The target is a viral A-type inclusion protein, and the sequence used here may represent just one domain of it. The site is a mostly helical surface with an adjoining loop, and the binder is a 69-residue helical minibinder.

Target sequence: MKQLTILLACCCLMVACNDGANESEERKDGFSETAKTPEDSLYKLVMEGHDIGMAKMGKLRGLQQQAQRSLDSLNKLSSSENKAQWQQTLMDIQEDLNYAEYSMNTWMEEFNTDSAKDNPELRLEYLRTEQDKVEKVKNNILSSIQRADSIFKK

Starting binder sequence: QLLWPEQWQRKKRETRQQYLQDLQRFLRNQDNQDWQRFQQALYSLDDEEREQFRQQRRQLMQQQQQQQQ

Co-folded model of the target and the binder:
Amino acid sequence: MKQLTILLACCCLMVACNDGANESEERKDGFSETAKTPEDSLYKLVMEGHDIGMAKMGKLRGLQQQAQRSLDSLNKLSSSENKAQWQQTLMDIQEDLNYAEYSMNTWMEEFNTDSAKDNPELRLEYLRTEQDKVEKVKNNILSSIQRADSIFKK
Amino acid sequence: QLLWPEQWQRKKRETRQQYLQDLQRFLRNQDNQDWQRFQQALYSLDDEEREQFRQQRRQLMQQQQQQQQ
């Protein structure tokens, strides 16, 4: 029952990542959970980083639009010391948000669910490397949002 | 995708020159298309290089502000 409907939702979330593994909840048949291997654990950590970052993309895009509107409003003002300082702050914020979005899109485009599947040592090394990459992508997303929130909402 | 050291340094100089042109155009015209193009050009650089260009932008904008009086 709850076996793969949730996995199908996960598969929908992983459409950009390809589905190669049944991953955490493959089994059925009396039990939905298999003994976890190091590969399964690493893959789960990779997908967790991706999912945390993706959950913030709606807010990230809203903050991108807000930063752009603020820059557009500043451009209408006469020059002043305050204008230049605010332009730099908003440009920093926009750079962080835009790069964070780019890094997630690029990571998803390059991540290969099936990489080195026939070689266990290379497979683990690939997943460790991808875990490190996606953690950096996640942190870029979270920190860009935190910086923008500190300027816009509080 | 190993570049000769000279080719890599030339590419870096060209990227910097394009960055300065786009920034100057943005400051003159307030044209967000130039600013967006400049951001995208830096995406292929590593984190340290991107931070260096950010600091250069901040310095140039501060220098321009000090000259305007």

All structures and binding outcomes here come from computation, and none has been measured.

In the starting model, the binder's second helix places W35 against target M91 and E95, Q39 by target E95 and N98, and Y43 against target Y99 and Y102. From the third helix, R54, R57 and R58 face the target's acidic patch of D92, E95 and D96. Mutations always refer to the binder. Each design is built from and compared with the current lead, initially the starting binder.

The first design, Q39->M + R54->K, is predicted to impair binding. Methionine rests against target Q94 and E95 but cannot keep glutamine's hydrogen bond to N98. Arginine 54 forms salt bridges with target D92, E95 and D96, whereas lysine retains only the one to D96. Arginine's broad guanidinium group may span neighboring carboxylates better, though either mutation could be responsible.

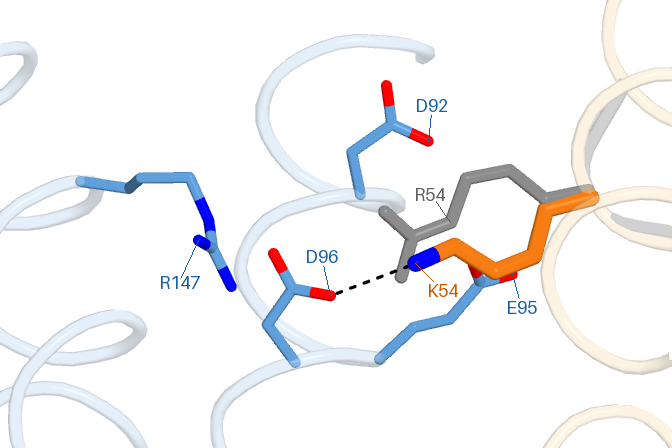
R54->K beside target D92, E95, D96 and R147, with the old side chain gray, the new one orange and target residues blue. Here and below, any dashes link polar atoms that lie close in one sampled model; a bond that most other predictions lack is treated as absent in the text.

With Y43->L + R57->E, predicted affinity falls sharply. The model cannot place this binder reliably, so only the old contacts offer clues. Leucine replaces a ring that lies against target Y99 and Y102. Arginine 57 leans on target M91 and pairs with D92 and E95, and a glutamate would probably be repelled by those acids.

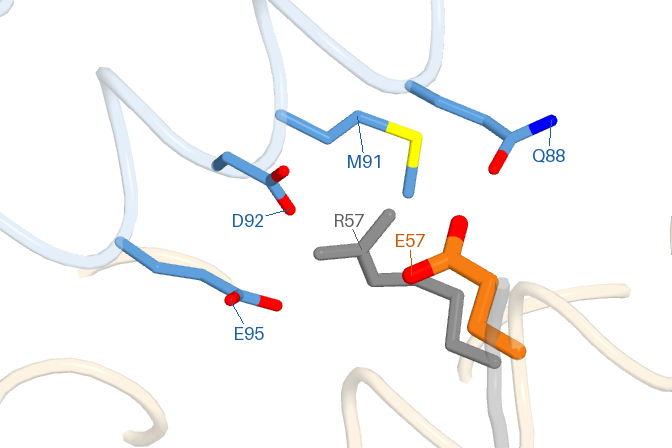
R57->E, laid onto the earlier design's pose, near target Q88, M91, D92 and E95.

D47->E + R57->Y is expected to be a much weaker binder, and its position on the target is uncertain. Binder D47, in the third helix, only grazes target Y99, and glutamate preserves its charge. The likelier cause is tyrosine 57, which has no positive charge to offer target D92 and E95.

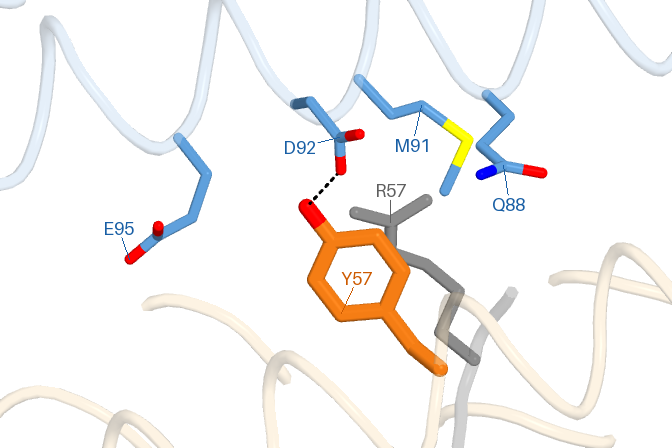
R57->Y with target Q88, M91, D92 and E95.

Computed binding goes down for Q30->R + R54->Q. In the binder's loop, position 30 exchanges a hydrogen bond to target Q87 for contact with N75, bringing its new positive charge near K83. Glutamine 54 hydrogen-bonds to target E95 but, being neutral, forms no salt bridges. Binder R58 also ends up near target R147, so both lost attraction and added repulsion may contribute.

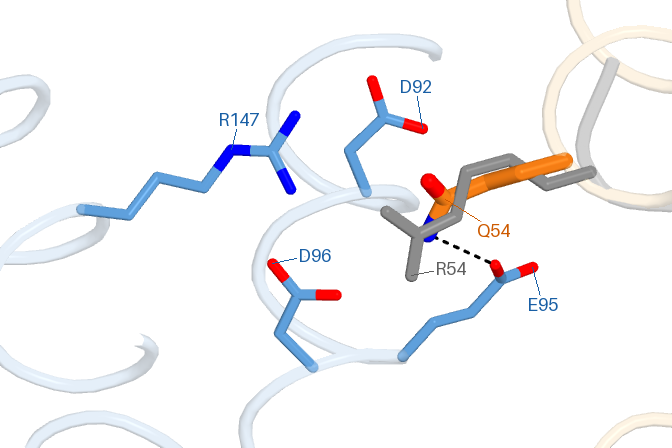
R54->Q with target D92, E95, D96 and R147.

The pair R57->Y + Q62->N is predicted to impair binding severely, and no dependable bound structure emerges. Binder Q62, in the third helix, makes only glancing contact with target Q88. Tyrosine 57 has now fared similarly alongside two different conservative mutations, strengthening the inference that the arginine's salt bridges matter.

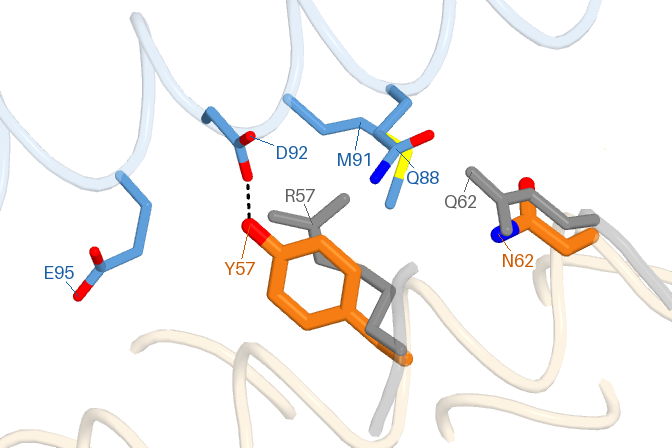
R57->Y and Q62->N, with target Q88, M91, D92 and E95.

For R50->Q + R58->L, predicted affinity drops steeply, and the binding arrangement is unresolved. In the current lead, R50 lies along target Y99 and hydrogen-bonds to it, while R58 rests on target Q88 and pairs with D92. Glutamine has less reach than arginine, and leucine cannot form a salt bridge. Together they also remove positive charge from a helix facing an acidic surface.

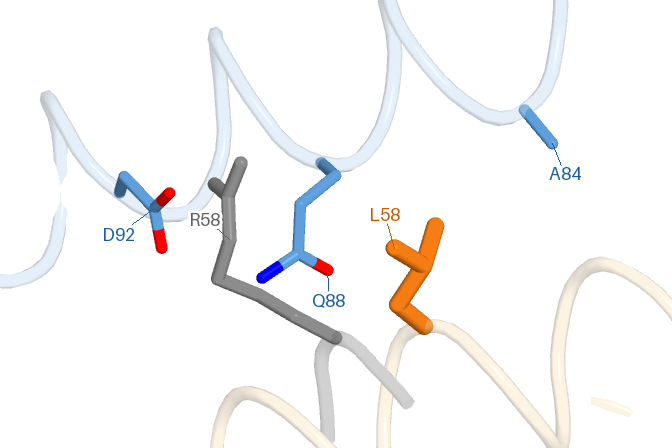
R58->L with target A84, Q88 and D92.

Q30->L + Q39->L is expected to be a far weaker binder. Leucine 30 merely brushes target N75, and the hydrogen bond to Q87 is gone. Leucine 39 stays against target E95 but loses the bond to N98. Binder L42 gains contact with E95, yet nonpolar contact seems a poor substitute for hydrogen bonding on this polar surface.

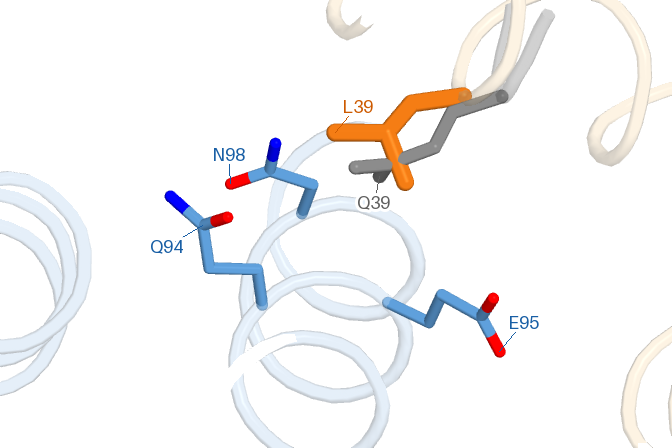
Q39->L with target Q94, E95 and N98.

W35->L + R54->Q lowers predicted affinity. Tryptophan covers target M91 and E95 and donates a hydrogen bond to Q94, while the smaller leucine only skims Q68, L71, M91 and Q94. Binder F38 and L42 pick up contacts with M91 and E95, respectively. Glutamine 54 again trades salt bridges for a hydrogen bond to E95, so leucine's own effect cannot be separated out.

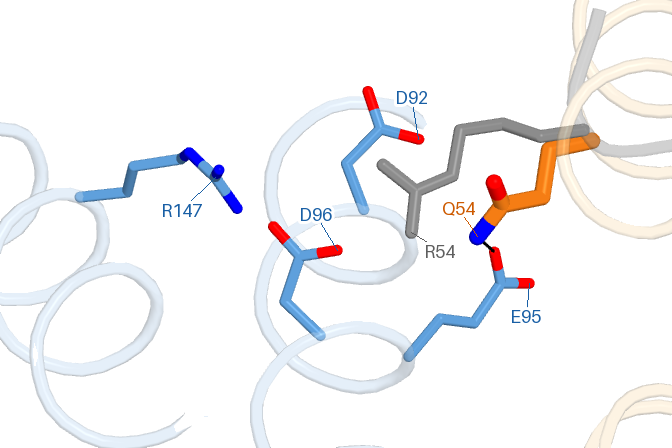
R54->Q among target D92, E95, D96 and R147.

Computed binding goes down sharply with L23->F + R54->A, and the model finds no convincing placement. Binder L23, in the first helix, has no consistent contact with the target. Alanine 54 lacks both the charge and the length to engage the acidic patch, which is the simplest explanation, although the bulkier phenylalanine could also disturb the binder's fold.

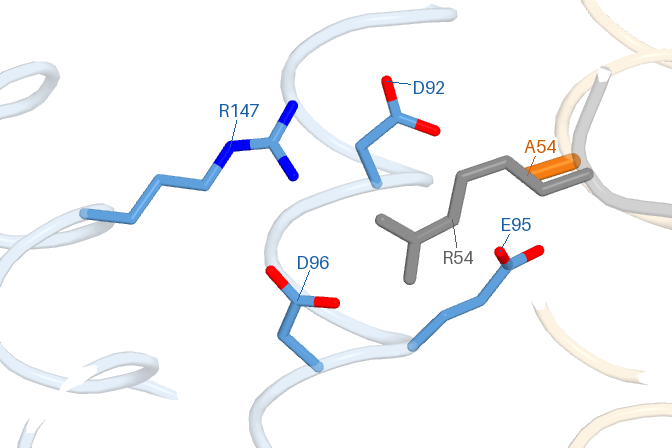
R54->A with target D92, E95, D96 and R147.

Y43->N + R57->D is predicted to impair binding greatly, again leaving the complex ill defined. Asparagine removes the aromatic surface that meets target Y99 and Y102. Aspartate puts a short, negative side chain where arginine reaches target D92 and E95. As with glutamate, charge repulsion is a plausible cause.

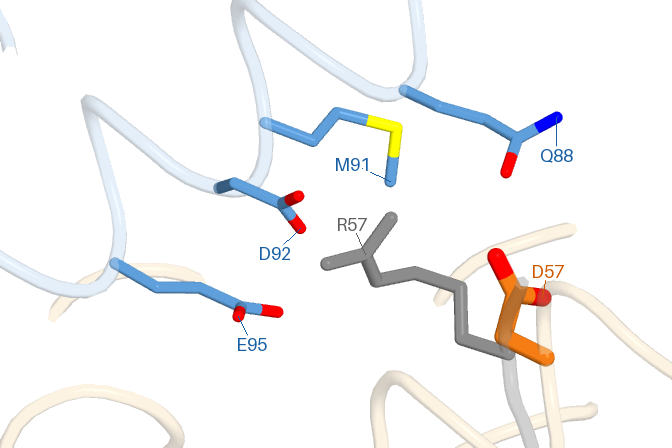
R57->D, laid onto the earlier design's pose, near target Q88, M91, D92 and E95.

The design carrying F26->Y + A41->L is expected to be a weaker binder. Tyrosine 26, in the first helix, keeps phenylalanine's contact with target M91 and adds a hydrogen bond to N75, while binder M61 gains contact with target Q87. Neither residue at position 41 engages the target steadily. These contacts do not explain the decline, a reminder that an extra hydrogen bond guarantees nothing.

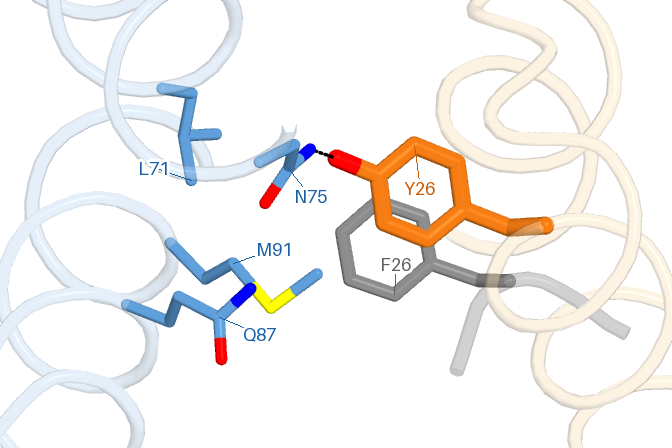
F26->Y with target L71, N75, Q87 and M91.

Predicted affinity falls with R54->S + M61->P. Serine hydrogen-bonds to target E95 without replacing arginine's salt bridges. Proline keeps methionine's contact with target Q88 but loses M91, and it may distort the third helix because it cannot donate a backbone hydrogen bond. Farther along, binder Q65 loses target A84, although R57 gains a hydrogen bond to the backbone of target Q88.

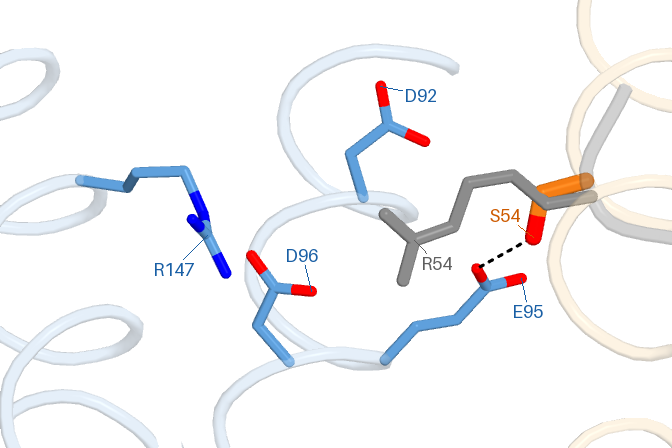
R54->S with target D92, E95, D96 and R147.

W35->M + R58->K is predicted to improve binding, and it becomes the current lead. Methionine lies against target M91 and Q94, giving up tryptophan's hydrogen bond and its contact with E95. Binder F38 now meets M91 too, so a flexible side chain may let nonpolar groups settle around that target methionine. Lysine 58 preserves the contact with target Q88 and the salt bridge to D92, and adds a backbone-mediated hydrogen bond with Q88. Neither mutation can be credited alone, and both are carried forward.

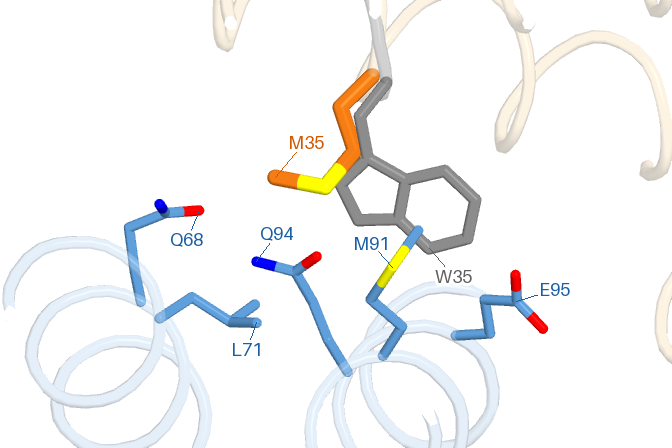
W35->M with target Q68, L71, M91, Q94 and E95.

On this background, M35->F + Y43->N makes computed binding go down. Phenylalanine keeps target M91 but loses Q94, and asparagine keeps Y102 but loses Y99, perhaps because it is too small to span both rings. Binder N32 gains a hydrogen bond to target N75, while Q30 loses the contact it makes with N75 in the current lead.

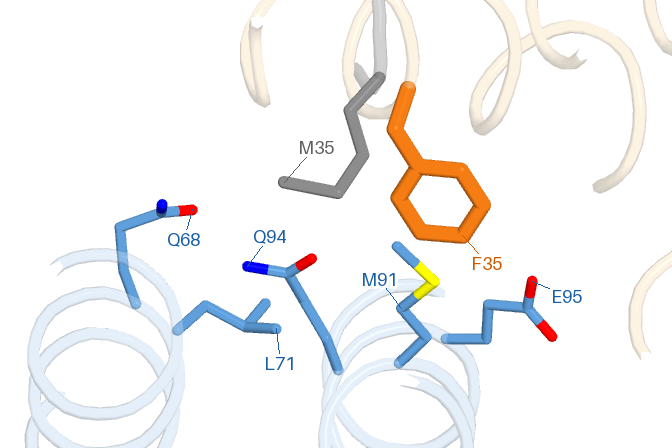
M35->F with target Q68, L71, M91, Q94 and E95.

Q30->K + D47->T leaves predicted affinity about unchanged. In the current lead, Q30 touches target N75 and D47 forms a salt bridge with target K136. Neither replacement makes a lasting contact, while binder R54 adds a hydrogen bond to the backbone of target D92. The lost interactions may be dispensable, or gains and losses may cancel. The current lead stays.

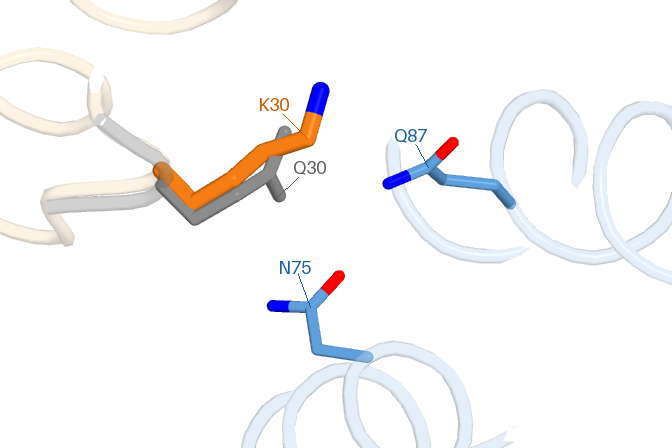
Q30->K with target N75 and Q87.

The design with Q30->R + Q65->H is expected to be a stronger binder. Arginine 30 leaves target N75 and only brushes Q87. Late in the third helix, Q65 hydrogen-bonds to the backbone of target S80, whereas histidine sits against S80, E81 and A84 and hydrogen-bonds to E81. A ring that both covers surface and donates a hydrogen bond looks like the better explanation, though it is not tested alone. Both mutations join the current lead.

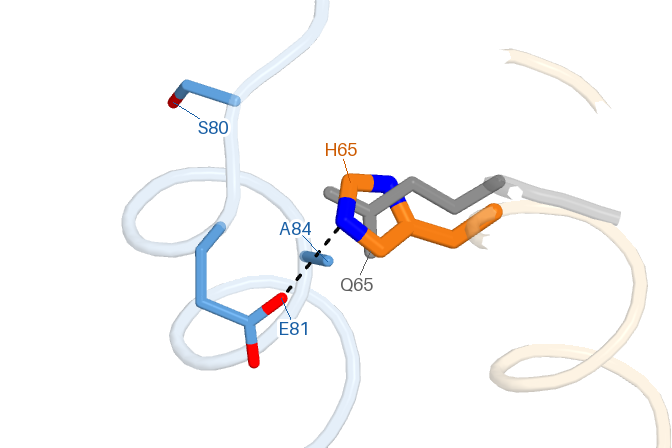
Q65->H with target S80, E81 and A84.

With R30->E + Y43->N, computed binding goes down markedly. Glutamate 30 touches target N75 and forms a salt bridge with K83, but asparagine 43 again loses target Y99. Binder H65 loses its hydrogen bond to target E81, and K58 its bond with Q88. New contacts from binder L42, M61 and Q68, and the separation of R54 from target R147, apparently do not compensate.

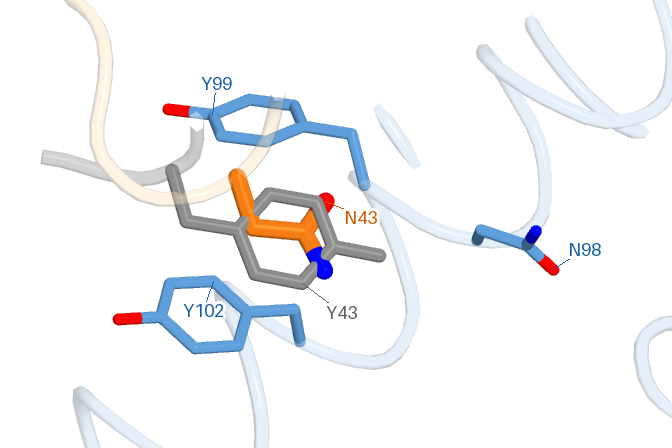
Y43->N with target N98, Y99 and Y102.

R30->E + M35->F is predicted to impair binding substantially. Here glutamate 30 has no stable partner, while phenylalanine extends methionine's contact with target M91 to Q94 and E95. Binder M61 reaches target Q87 and binder Q68 hydrogen-bonds to target S79, but H65 again loses its bond to E81. The contacts explain this large drop poorly. Both designs with glutamate 30 fare much worse, perhaps because it reduces the binder's positive charge opposite an acidic site.

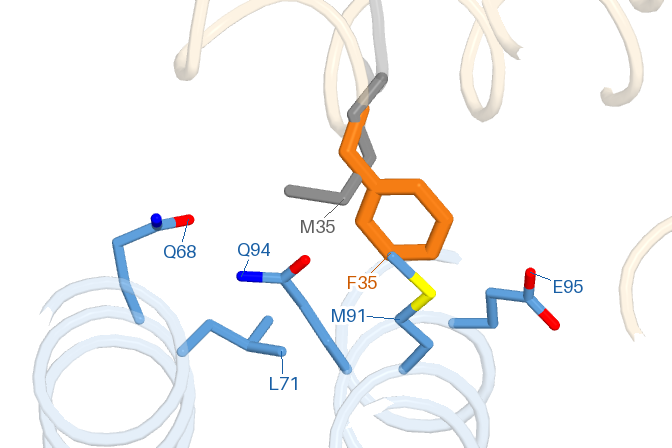
M35->F near target Q68, L71, M91, Q94 and E95.

The best design overall carries Q30->R + W35->M + R58->K + Q65->H. It is predicted to bind far better than the starting binder, and its interface is modelled with confidence.

Final binder sequence: QLLWPEQWQRKKRETRQQYLQDLQRFLRNRDNQDMQRFQQALYSLDDEEREQFRQQRKQLMQQQHQQQQ

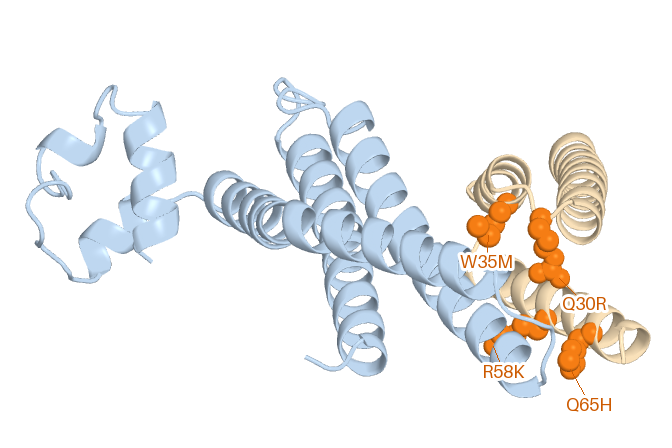
The whole final complex, with the target pale blue, the binder pale orange and side chains that differ from the start as orange spheres.

The predictions favor, above all, long positive side chains facing target D92, E95 and D96: arginine at binder positions 54 and 57, and lysine or arginine at 58. Around target M91 they favor nonpolar side chains, supplied by binder F26, M35, F38 and M61. Beside this core, they favor Q39 for hydrogen bonding to target Q94 and N98, Y43 and R50 against the target's tyrosines, and H65 by target S80, E81 and A84. Binder positions 30 and 47 appear more tolerant.

The predictions argue against neutral or acidic residues at 57, any of the tested replacements at 54, smaller nonaromatic residues at 43, nonpolar residues at 39, phenylalanine at 35, glutamate at 30 and proline at 61. Because every design pairs two mutations, these preferences are inferences, firmest at 54 and 57, where the pattern recurs across different pairings.